# Reading a MoaE surface through a nanobody, one variant at a time

The target is the molybdenum cofactor biosynthesis protein MoaE from a Nitrososphaerales archaeon. MoaE is a subunit of molybdopterin synthase, an enzyme that helps build the molybdenum cofactor. The binder is a nanobody, a single antibody domain that makes contact mainly through three loops, CDR1 to CDR3. Both chains are numbered sequentially from their first residue.

Target sequence: MIESGIYDKGRIKIASVISDLLSNLPKDAGALMLFIGVVREVGKGDKKVRKLEIESYDEHANSAIKKISDEIRNKYELSLARIYHFKGSFNVGEPLVLVIVVGKSRKQAYPALQEAIERYKKEPAMWKKEVYIDGSWAWIGD

Starting nanobody: EVQLVESGGGLVQAGGSLRLSCVASGIIVEESVLAWYRQPPGNERDWVATIVRRKTFYADSVKGRFTVSRDNAKNTLYLQMNSLEPEDTATYYCWDNGRKIWGQGTLVTVSS

Predicted structure:
Amino acid sequence: MIESGIYDKGRIKIASVISDLLSNLPKDAGALMLFIGVVREVGKGDKKVRKLEIESYDEHANSAIKKISDEIRNKYELSLARIYHFKGSFNVGEPLVLVIVVGKSRKQAYPALQEAIERYKKEPAMWKKEVYIDGSWAWIGD
Amino acid sequence: EVQLVESGGGLVQAGGSLRLSCVASGIIVEESVLAWYRQPPGNERDWVATIVRRKTFYADSVKGRFTVSRDNAKNTLYLQMNSLEPEDTATYYCWDNGRKIWGQGTLVTVSS
Repeated sequence: MIESGIYDKGRIKIASVISDLLSNLPKDAGALMLFIGVVREVGKGDKKVRKLEIESYDEHANSAIKKISDEIRNKYELSLARIYHFKGSFNVGEPLVLVIVVGKSRKQAYPALQEAIERYKKEPAMWKKEVYIDGSWAWIGD
Repeated sequence: EVQLVESGGGLVQAGGSLRLSCVASGIIVEESVLAWYRQPPGNERDWVATIVRRKTFYADSVKGRFTVSRDNAKNTLYLQMNSLEPEDTATYYCWDNGRKIWGQGTLVTVSS
């Protein structure tokens, strides 16, 4: 299974990751939860988004993402925790991130997924630029 | 023409503090992705910190000791370095990520 980290757009096939996961799910797993973040059509200030650009300092971002997934797996006693964040240029509707948590039940998986999402948005060295249809742009930090 | 000019380097004892400045011209600091890098003697440049809007990111080796900030009115990027260690000895560079432009660097030497 591919390690957590930051990857160029297109390097990770989300459907293949999910298929592999379901084929190799631990016997004691009772909950698999996924979060996929996507580019929305309406951005900051209700402006129409043409594209989203994501850059990172790859070595730091990879290390931070791996650390987050390892810490969450241990804290919530999960069978698996993975975070795949993508970088590059994205059109509306394209996926930016895949978070996977697998636990014995939803009691572990829900809070684990919530913490994973909160932390991957803050801790890795990456940043997002929304480019709008009118030609303007803004760095976004949410 | 874009220019980044660093200053504030010097000799300091371990445990001391310094504030580095990077005065920018030809760009608007508030709208830019700006970073500090450092090059220890005989080594490659290492990332130190980045500021984008209100977000800051730090290398693990400096987190909690260094603070990146900016003054939009002076169009200047800062690096406040506290609890300095001999391992922080390096030439420190300002970097504009969008335009791929380096400053000239400012030397920081931390003595034991």

Every structure here is a computed model, and every verdict on binding is a prediction read from how that modelled interface scores, not a measurement.

The site on the target mixes grease and charge. Its strands present three tryptophans, W127, W137 and W139, alongside E55, K44 and K129. Around them lie Y57, H60 and a rim that includes K122, E123, P124, G141 and D142. In the starting model, the binder's V33 and V52 rest on W127 and W139, while T50 touches W127. From CDR2, K55 hydrogen-bonds to the backbone of K121 and F57 covers P124 and A125. From CDR3, N97 hydrogen-bonds to E55. The binder's R53 lies against W139 but close to K44, which has the same charge.

Each variant below changes the current lead, and its substitutions are carried forward only if it becomes the new lead.

## 1. Y58H

What happens when Y58, at the end of CDR2, becomes histidine? Computed binding stays about level, and the lead is unchanged. Y58 meets the target's H60 through a backbone hydrogen bond; H58 has only a marginal contact there. The tyrosine side chain had no listed role of its own, which may be why replacing it matters little.

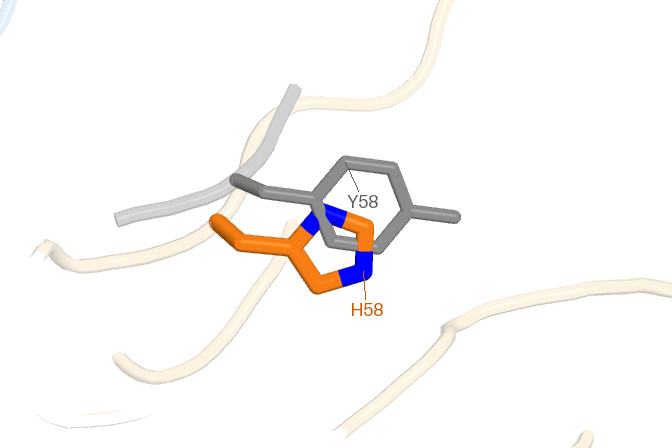
Close-up of Y58H, with the old side chain in gray and the new one in orange; no target residue (blue) is close enough to be drawn. These views use one predicted model apiece and draw its polar contacts as dashes; only those that persist from model to model count as bonds in the text.

## 2. V33F and R53F

Can phenylalanine serve at both V33 in CDR1 and R53 in CDR2? This variant is predicted to impair binding, so neither substitution is kept. V33 sits on the target's W127 and W139, and R53 on W139 near K44. The model doesn't place either phenylalanine reliably, so the contacts give no firm reason, and the pair can't be split.

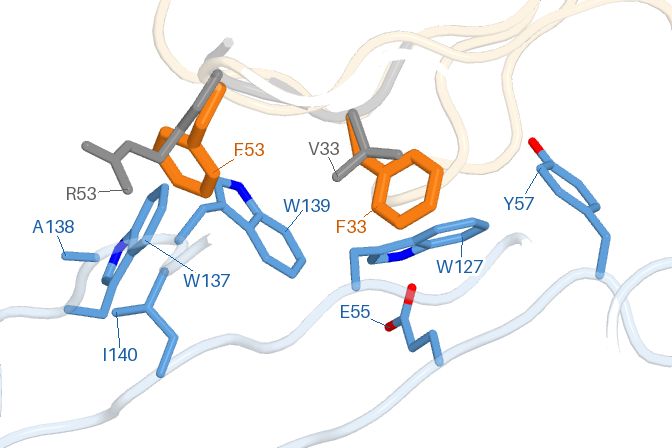
Close-up of V33F and R53F, laid onto the earlier design's pose, near the target's E55, Y57, W127, W137, W139 and I140.

## 3. E31S

Does CDR1 need the negative charge of E31, or will a small serine do? The two are predicted to bind about equally well, and E31 stays. The glutamate only grazes W137 and W139, whereas S31 gains a backbone hydrogen bond to W139. That gain doesn't register in the prediction, and the contacts don't say why.

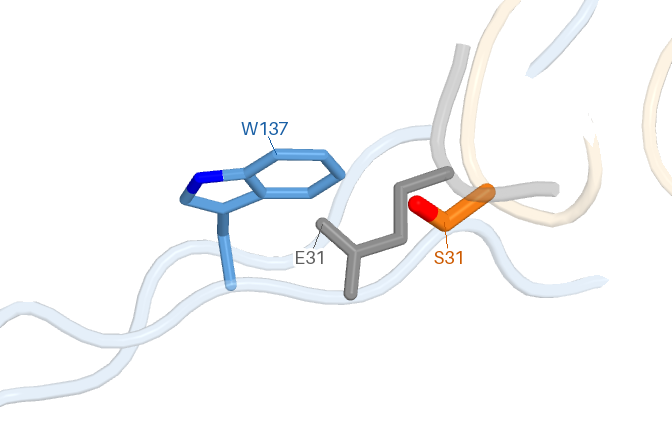
Close-up of E31S beside the target's W137.

## 4. K55W

What if K55, the CDR2 lysine at the rim, becomes a broad, aromatic tryptophan? The complex is predicted to be destabilized, and K55 stays. The lysine hydrogen-bonds to the backbone of the target's K121 and lies against G141. W55 has no dependable position in the model. A likely factor is the lost positive charge, since tryptophan can't replace it beside the polar rim.

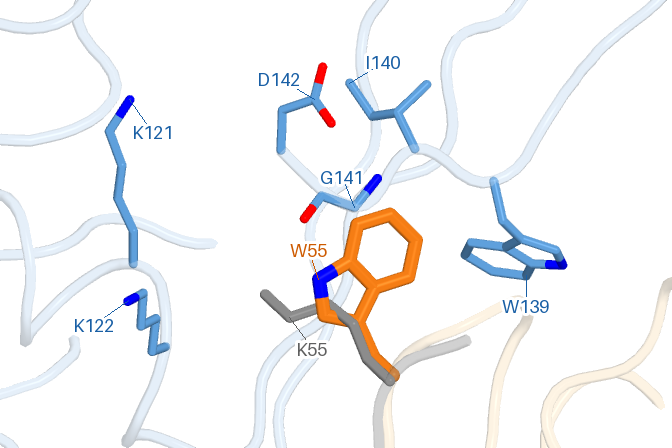
Close-up of K55W, laid onto the earlier design's pose, near the target's K121, K122, G141 and D142.

## 5. Y58G

How much of position 58 can be removed, if glycine takes away the whole side chain? Computed binding again holds roughly steady, and Y58 remains. G58 barely reaches H60. Elsewhere, R53 picks up contact with I140, the binder's K63 comes near the like-charged K67, and V52 loses W139. With histidine also neutral here, this side chain appears to contribute little.

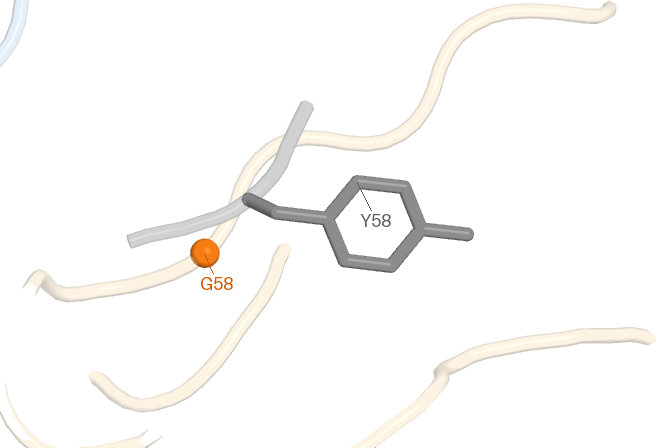
Close-up of Y58G; no target residue is close enough to be drawn.

## 6. S32Q

Does a longer polar side chain at S32, in CDR1, change anything? It does: the variant outperforms the lead in silico, and S32Q is carried forward. The contacts don't explain it. Both serine and glutamine only skim W139, and the new model even loses two contacts elsewhere, W47 with A125 and V52 with W139.

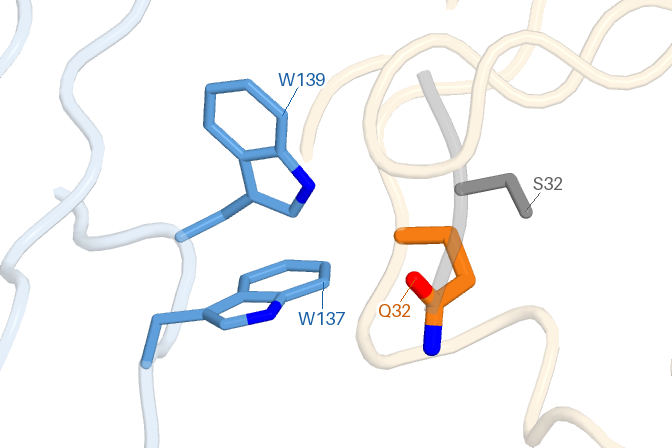
Close-up of S32Q near the target's W137 and W139.

## 7. T50D and R53L

What follows if CDR2 swaps T50 for a negative aspartate and R53 for a greasy leucine? Computed binding goes down, and both are dropped. D50 moves from W127 to Y57, while L53 rests on W139 and I140, free of the charge clash with K44. N97 also trades its hydrogen bond with E55 for one with W127. A plausible cost is placing a charged aspartate among aromatic residues, though the pair leaves this unproven.

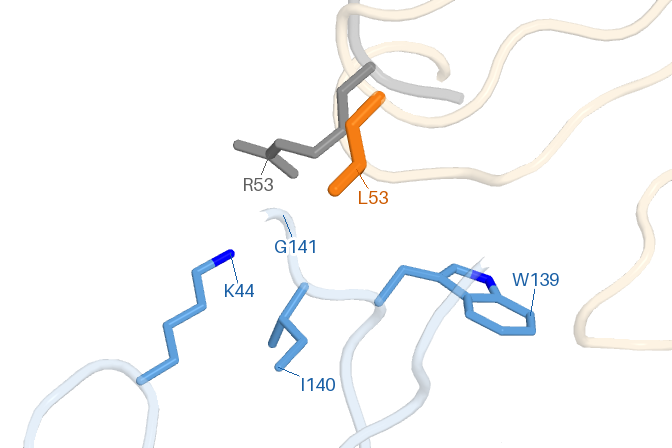
Close-up of R53L near the target's K44, W139, I140 and G141.

## 8. K100L

Is the charge on K100, in CDR3, needed, or can leucine fill the space? Leucine is predicted to diminish binding, so K100 stays. The lysine forms a salt bridge with the target's E55; L100 finds no lasting partner, and W47's renewed contact with A125 doesn't make up for it. As this is a single substitution, the lost charge pairing is the natural suspect.

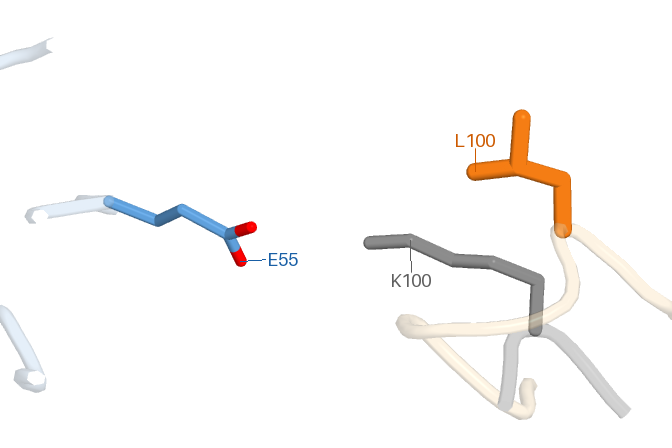
Close-up of K100L beside the target's E55.

## 9. N97H

Can histidine at N97, in CDR3, keep the polar contact and add an aromatic ring? It can, yet predicted binding hardly moves, and N97 stays. H97 retains the hydrogen bond to E55 and also touches W127 and W139, while F57 gains E123. Why these extra contacts bring no clear benefit isn't evident from the model.

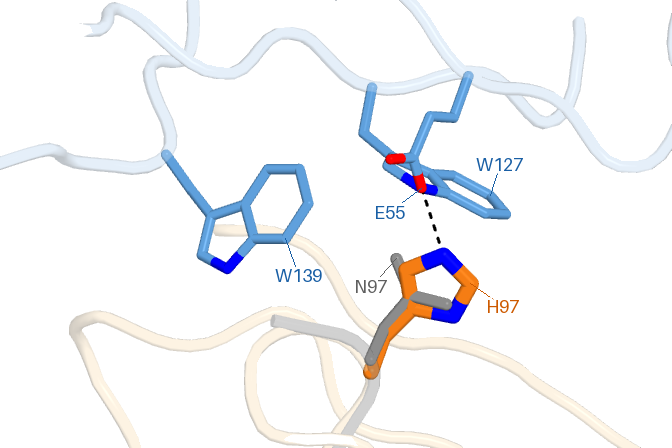
Close-up of N97H near the target's E55, W127 and W139.

## 10. T50I and N97T

What if T50 becomes a greasy isoleucine while N97 becomes a compact threonine? The pair is predicted to boost binding by a wide margin, and both substitutions join the lead. I50 keeps W127 and adds Y57. T97 gives up the hydrogen bond to E55 but settles on W127 and W139. Y37 now touches Y57, R53 regains W139, and F57 reaches H60. Greater nonpolar contact with aromatic residues probably helps, but the two contributions can't be separated.

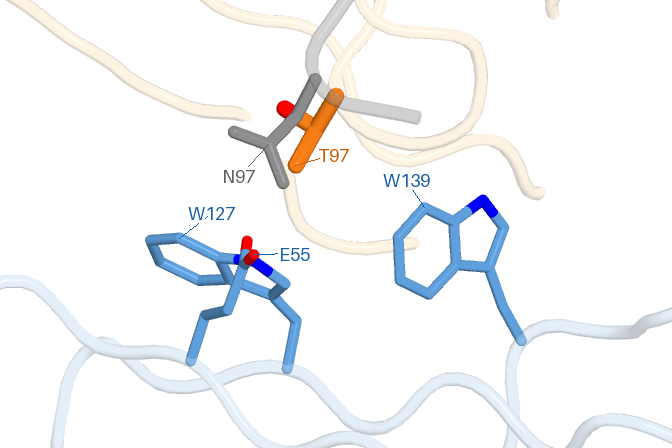
Close-up of N97T near the target's E55, W127 and W139.

## 11. E31W and R99H

How does the lead respond to tryptophan at E31 in CDR1 and histidine at R99 in CDR3? It underperforms badly in silico, and neither is kept. W31 grazes W139 much as E31 did. R99 had been lying against W137, but H99 holds nothing steadily. T97 and R53 lose W139, and G98 loses its backbone hydrogen bond to K129. The loss of R99's long, charged side chain may contribute, but the variant doesn't isolate it.

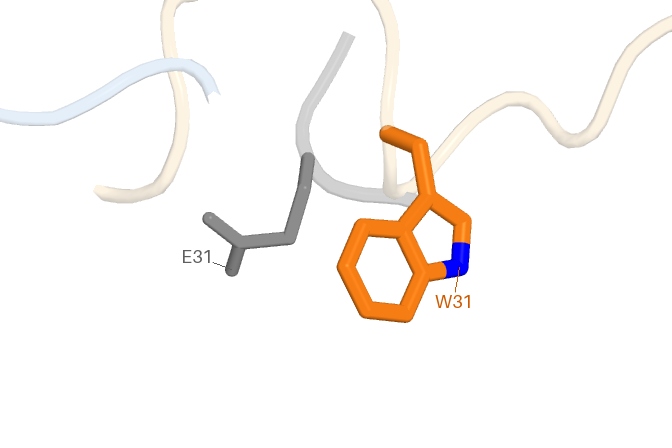
Close-up of E31W, with the old binder laid onto the new pose; no target residue is close enough to be drawn.

## 12. Q32F and R99V

Could nonpolar side chains do better at both Q32 and R99? Computed binding falls steeply, and the lead stands. Q32 made light contact with W137 and W139, and R99 rested on W137. Neither F32 nor V99 is placed with any certainty, so the contacts can't assign the loss to one or the other.

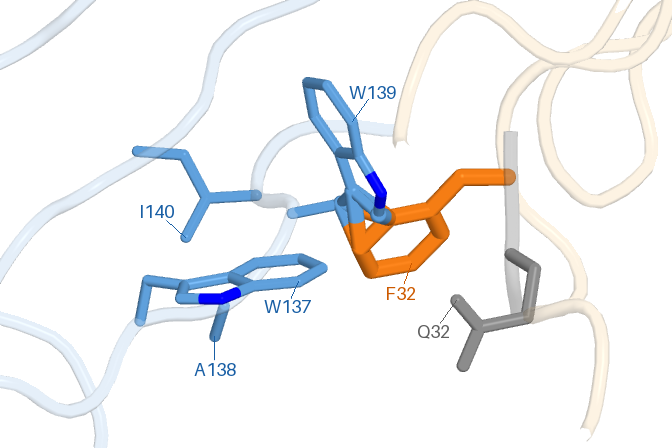
Close-up of Q32F near the target's W137, A138, W139 and I140.

## 13. K55R and F57Y

What if CDR2 keeps its positive charge at K55 as arginine, and F57 gains a hydroxyl as tyrosine? This variant is predicted to stabilize the complex, and both substitutions are carried forward. R55 exchanges the backbone of K121 for that of D142, touching K122 and D142, though it sits near K122's like charge. Y57 keeps E123, P124 and A125 and adds hydrogen bonds to the backbone of K122 and P124. The added polar contacts suit this rim, but credit belongs to the pair.

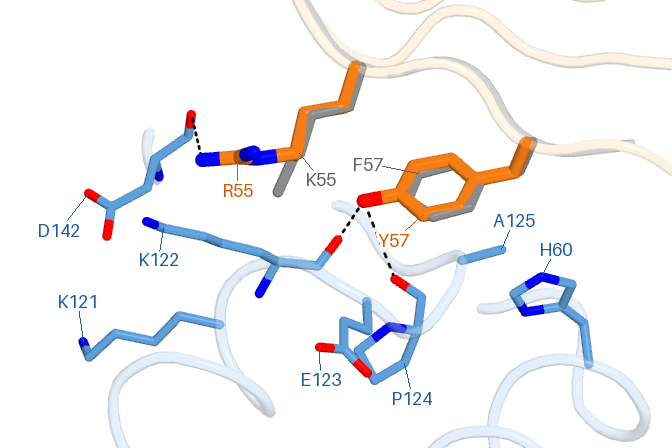
Close-up of K55R and F57Y near the target's K121, K122, E123, P124, A125 and D142.

## 14. V33P and Y57F

What happens if V33 becomes a rigid proline and Y57 returns to phenylalanine? Binding is predicted to be impaired severely, and neither is adopted. P33 keeps W139 but loses W127. F57 keeps P124 and A125 but not the hydrogen bonds or the contacts with K122 and E123. CDR3 also loses contacts through T97, G98 and R99. Earlier leads carried F57, so proline may account for much of the drop, though that remains an inference.

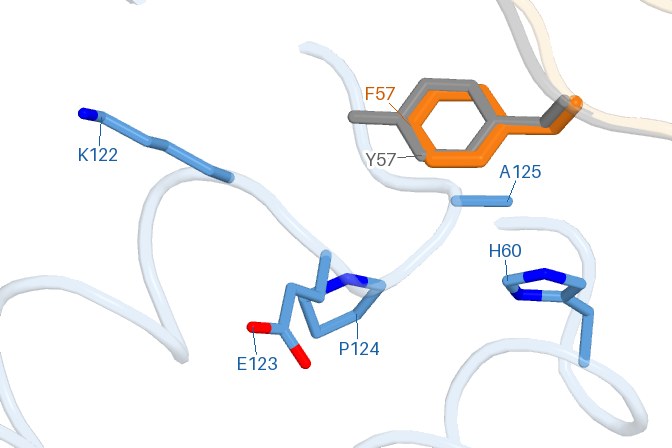
Close-up of Y57F near the target's H60, K122, E123, P124 and A125.

## 15. A35P and G98L

Can the lead accept proline at A35 and leucine at G98? The complex is predicted to be strongly destabilized, and both are rejected. A35 only brushes Y57, and P35 loses even that. L98 reaches K129 and W137 but gives up G98's backbone hydrogen bond to K129. Y37, R53 and R55 lose contacts too. Either the rigid proline or the bulkier leucine could be disturbing the loops; the pair doesn't tell.

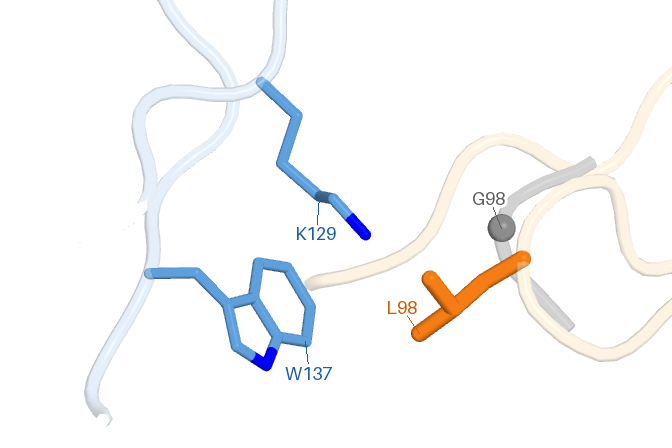
Close-up of G98L, with the old binder laid onto the new pose, near the target's K129 and W137.

## 16. R53G and T97F

What if R53 is stripped to glycine while T97 grows into phenylalanine? Computed binding drops sharply, and the lead keeps both residues. R53 had contacts with W139 and I140 and a hydrogen bond to the backbone of G141; G53 has none of them. F97 still covers W127 and W139, so contact there isn't enough to rescue the variant. Losing the arginine's contacts is a reasonable partial explanation.

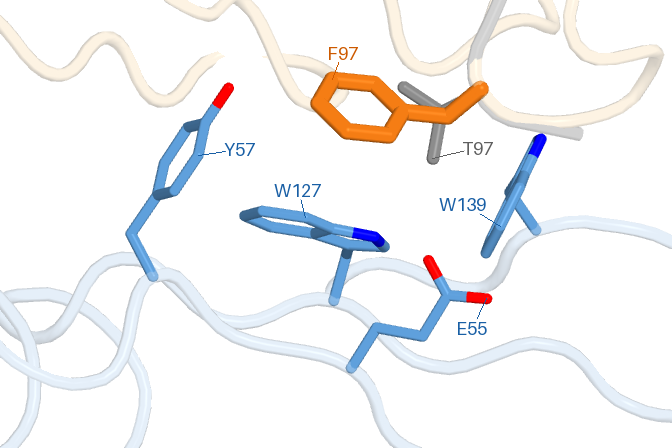
Close-up of T97F near the target's E55, Y57, W127 and W139.

## The final design

The best design overall is the lead from variant 13, carrying S32Q, T50I, K55R, F57Y and N97T. It is predicted to bind far better than the starting nanobody.

Final nanobody: EVQLVESGGGLVQAGGSLRLSCVASGIIVEEQVLAWYRQPPGNERDWVAIIVRRRTYYADSVKGRFTVSRDNAKNTLYLQMNSLEPEDTATYYCWDTGRKIWGQGTLVTVSS

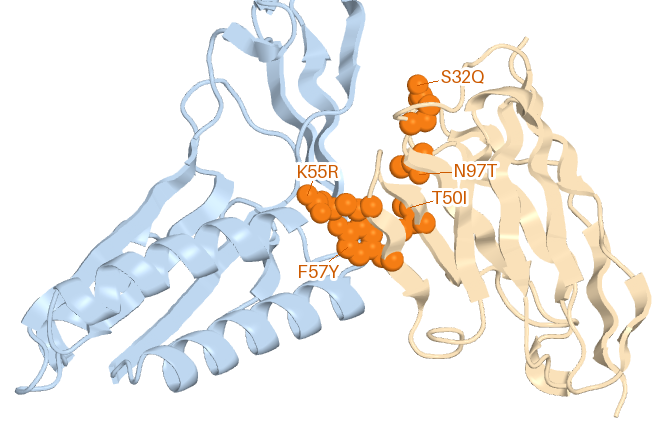
The whole final complex, with the target in pale blue, the binder in pale orange and the side chains that differ from the start as orange spheres.

## What this target wants from a binder

The predictions favor compact, nonpolar side chains over the target's W127, W139 and Y57. V33 and I50 fill that role, with T97 beside them. Aspartate at 50, phenylalanine or proline at 33, and phenylalanine at 97 appear only in losing pairs, so they are cautions rather than proven faults.

Charge matters at the edges. K100 should stay positive opposite E55, the clearest lesson because leucine was tested alone. Position 55 favors a positive side chain: tryptophan alone is predicted to be worse, while arginine succeeds alongside Y57, whose hydroxyl suits the polar rim. R53 and R99 look worth keeping, since every variant that replaces either does worse, though always with a second substitution.

Glutamine at 32 is favored for reasons the contacts don't reveal. Position 58 tolerates change, as does 31 when serine is used. Prolines in CDR1 and bulk at G98 are best avoided, with the same doubt that comes from paired substitutions.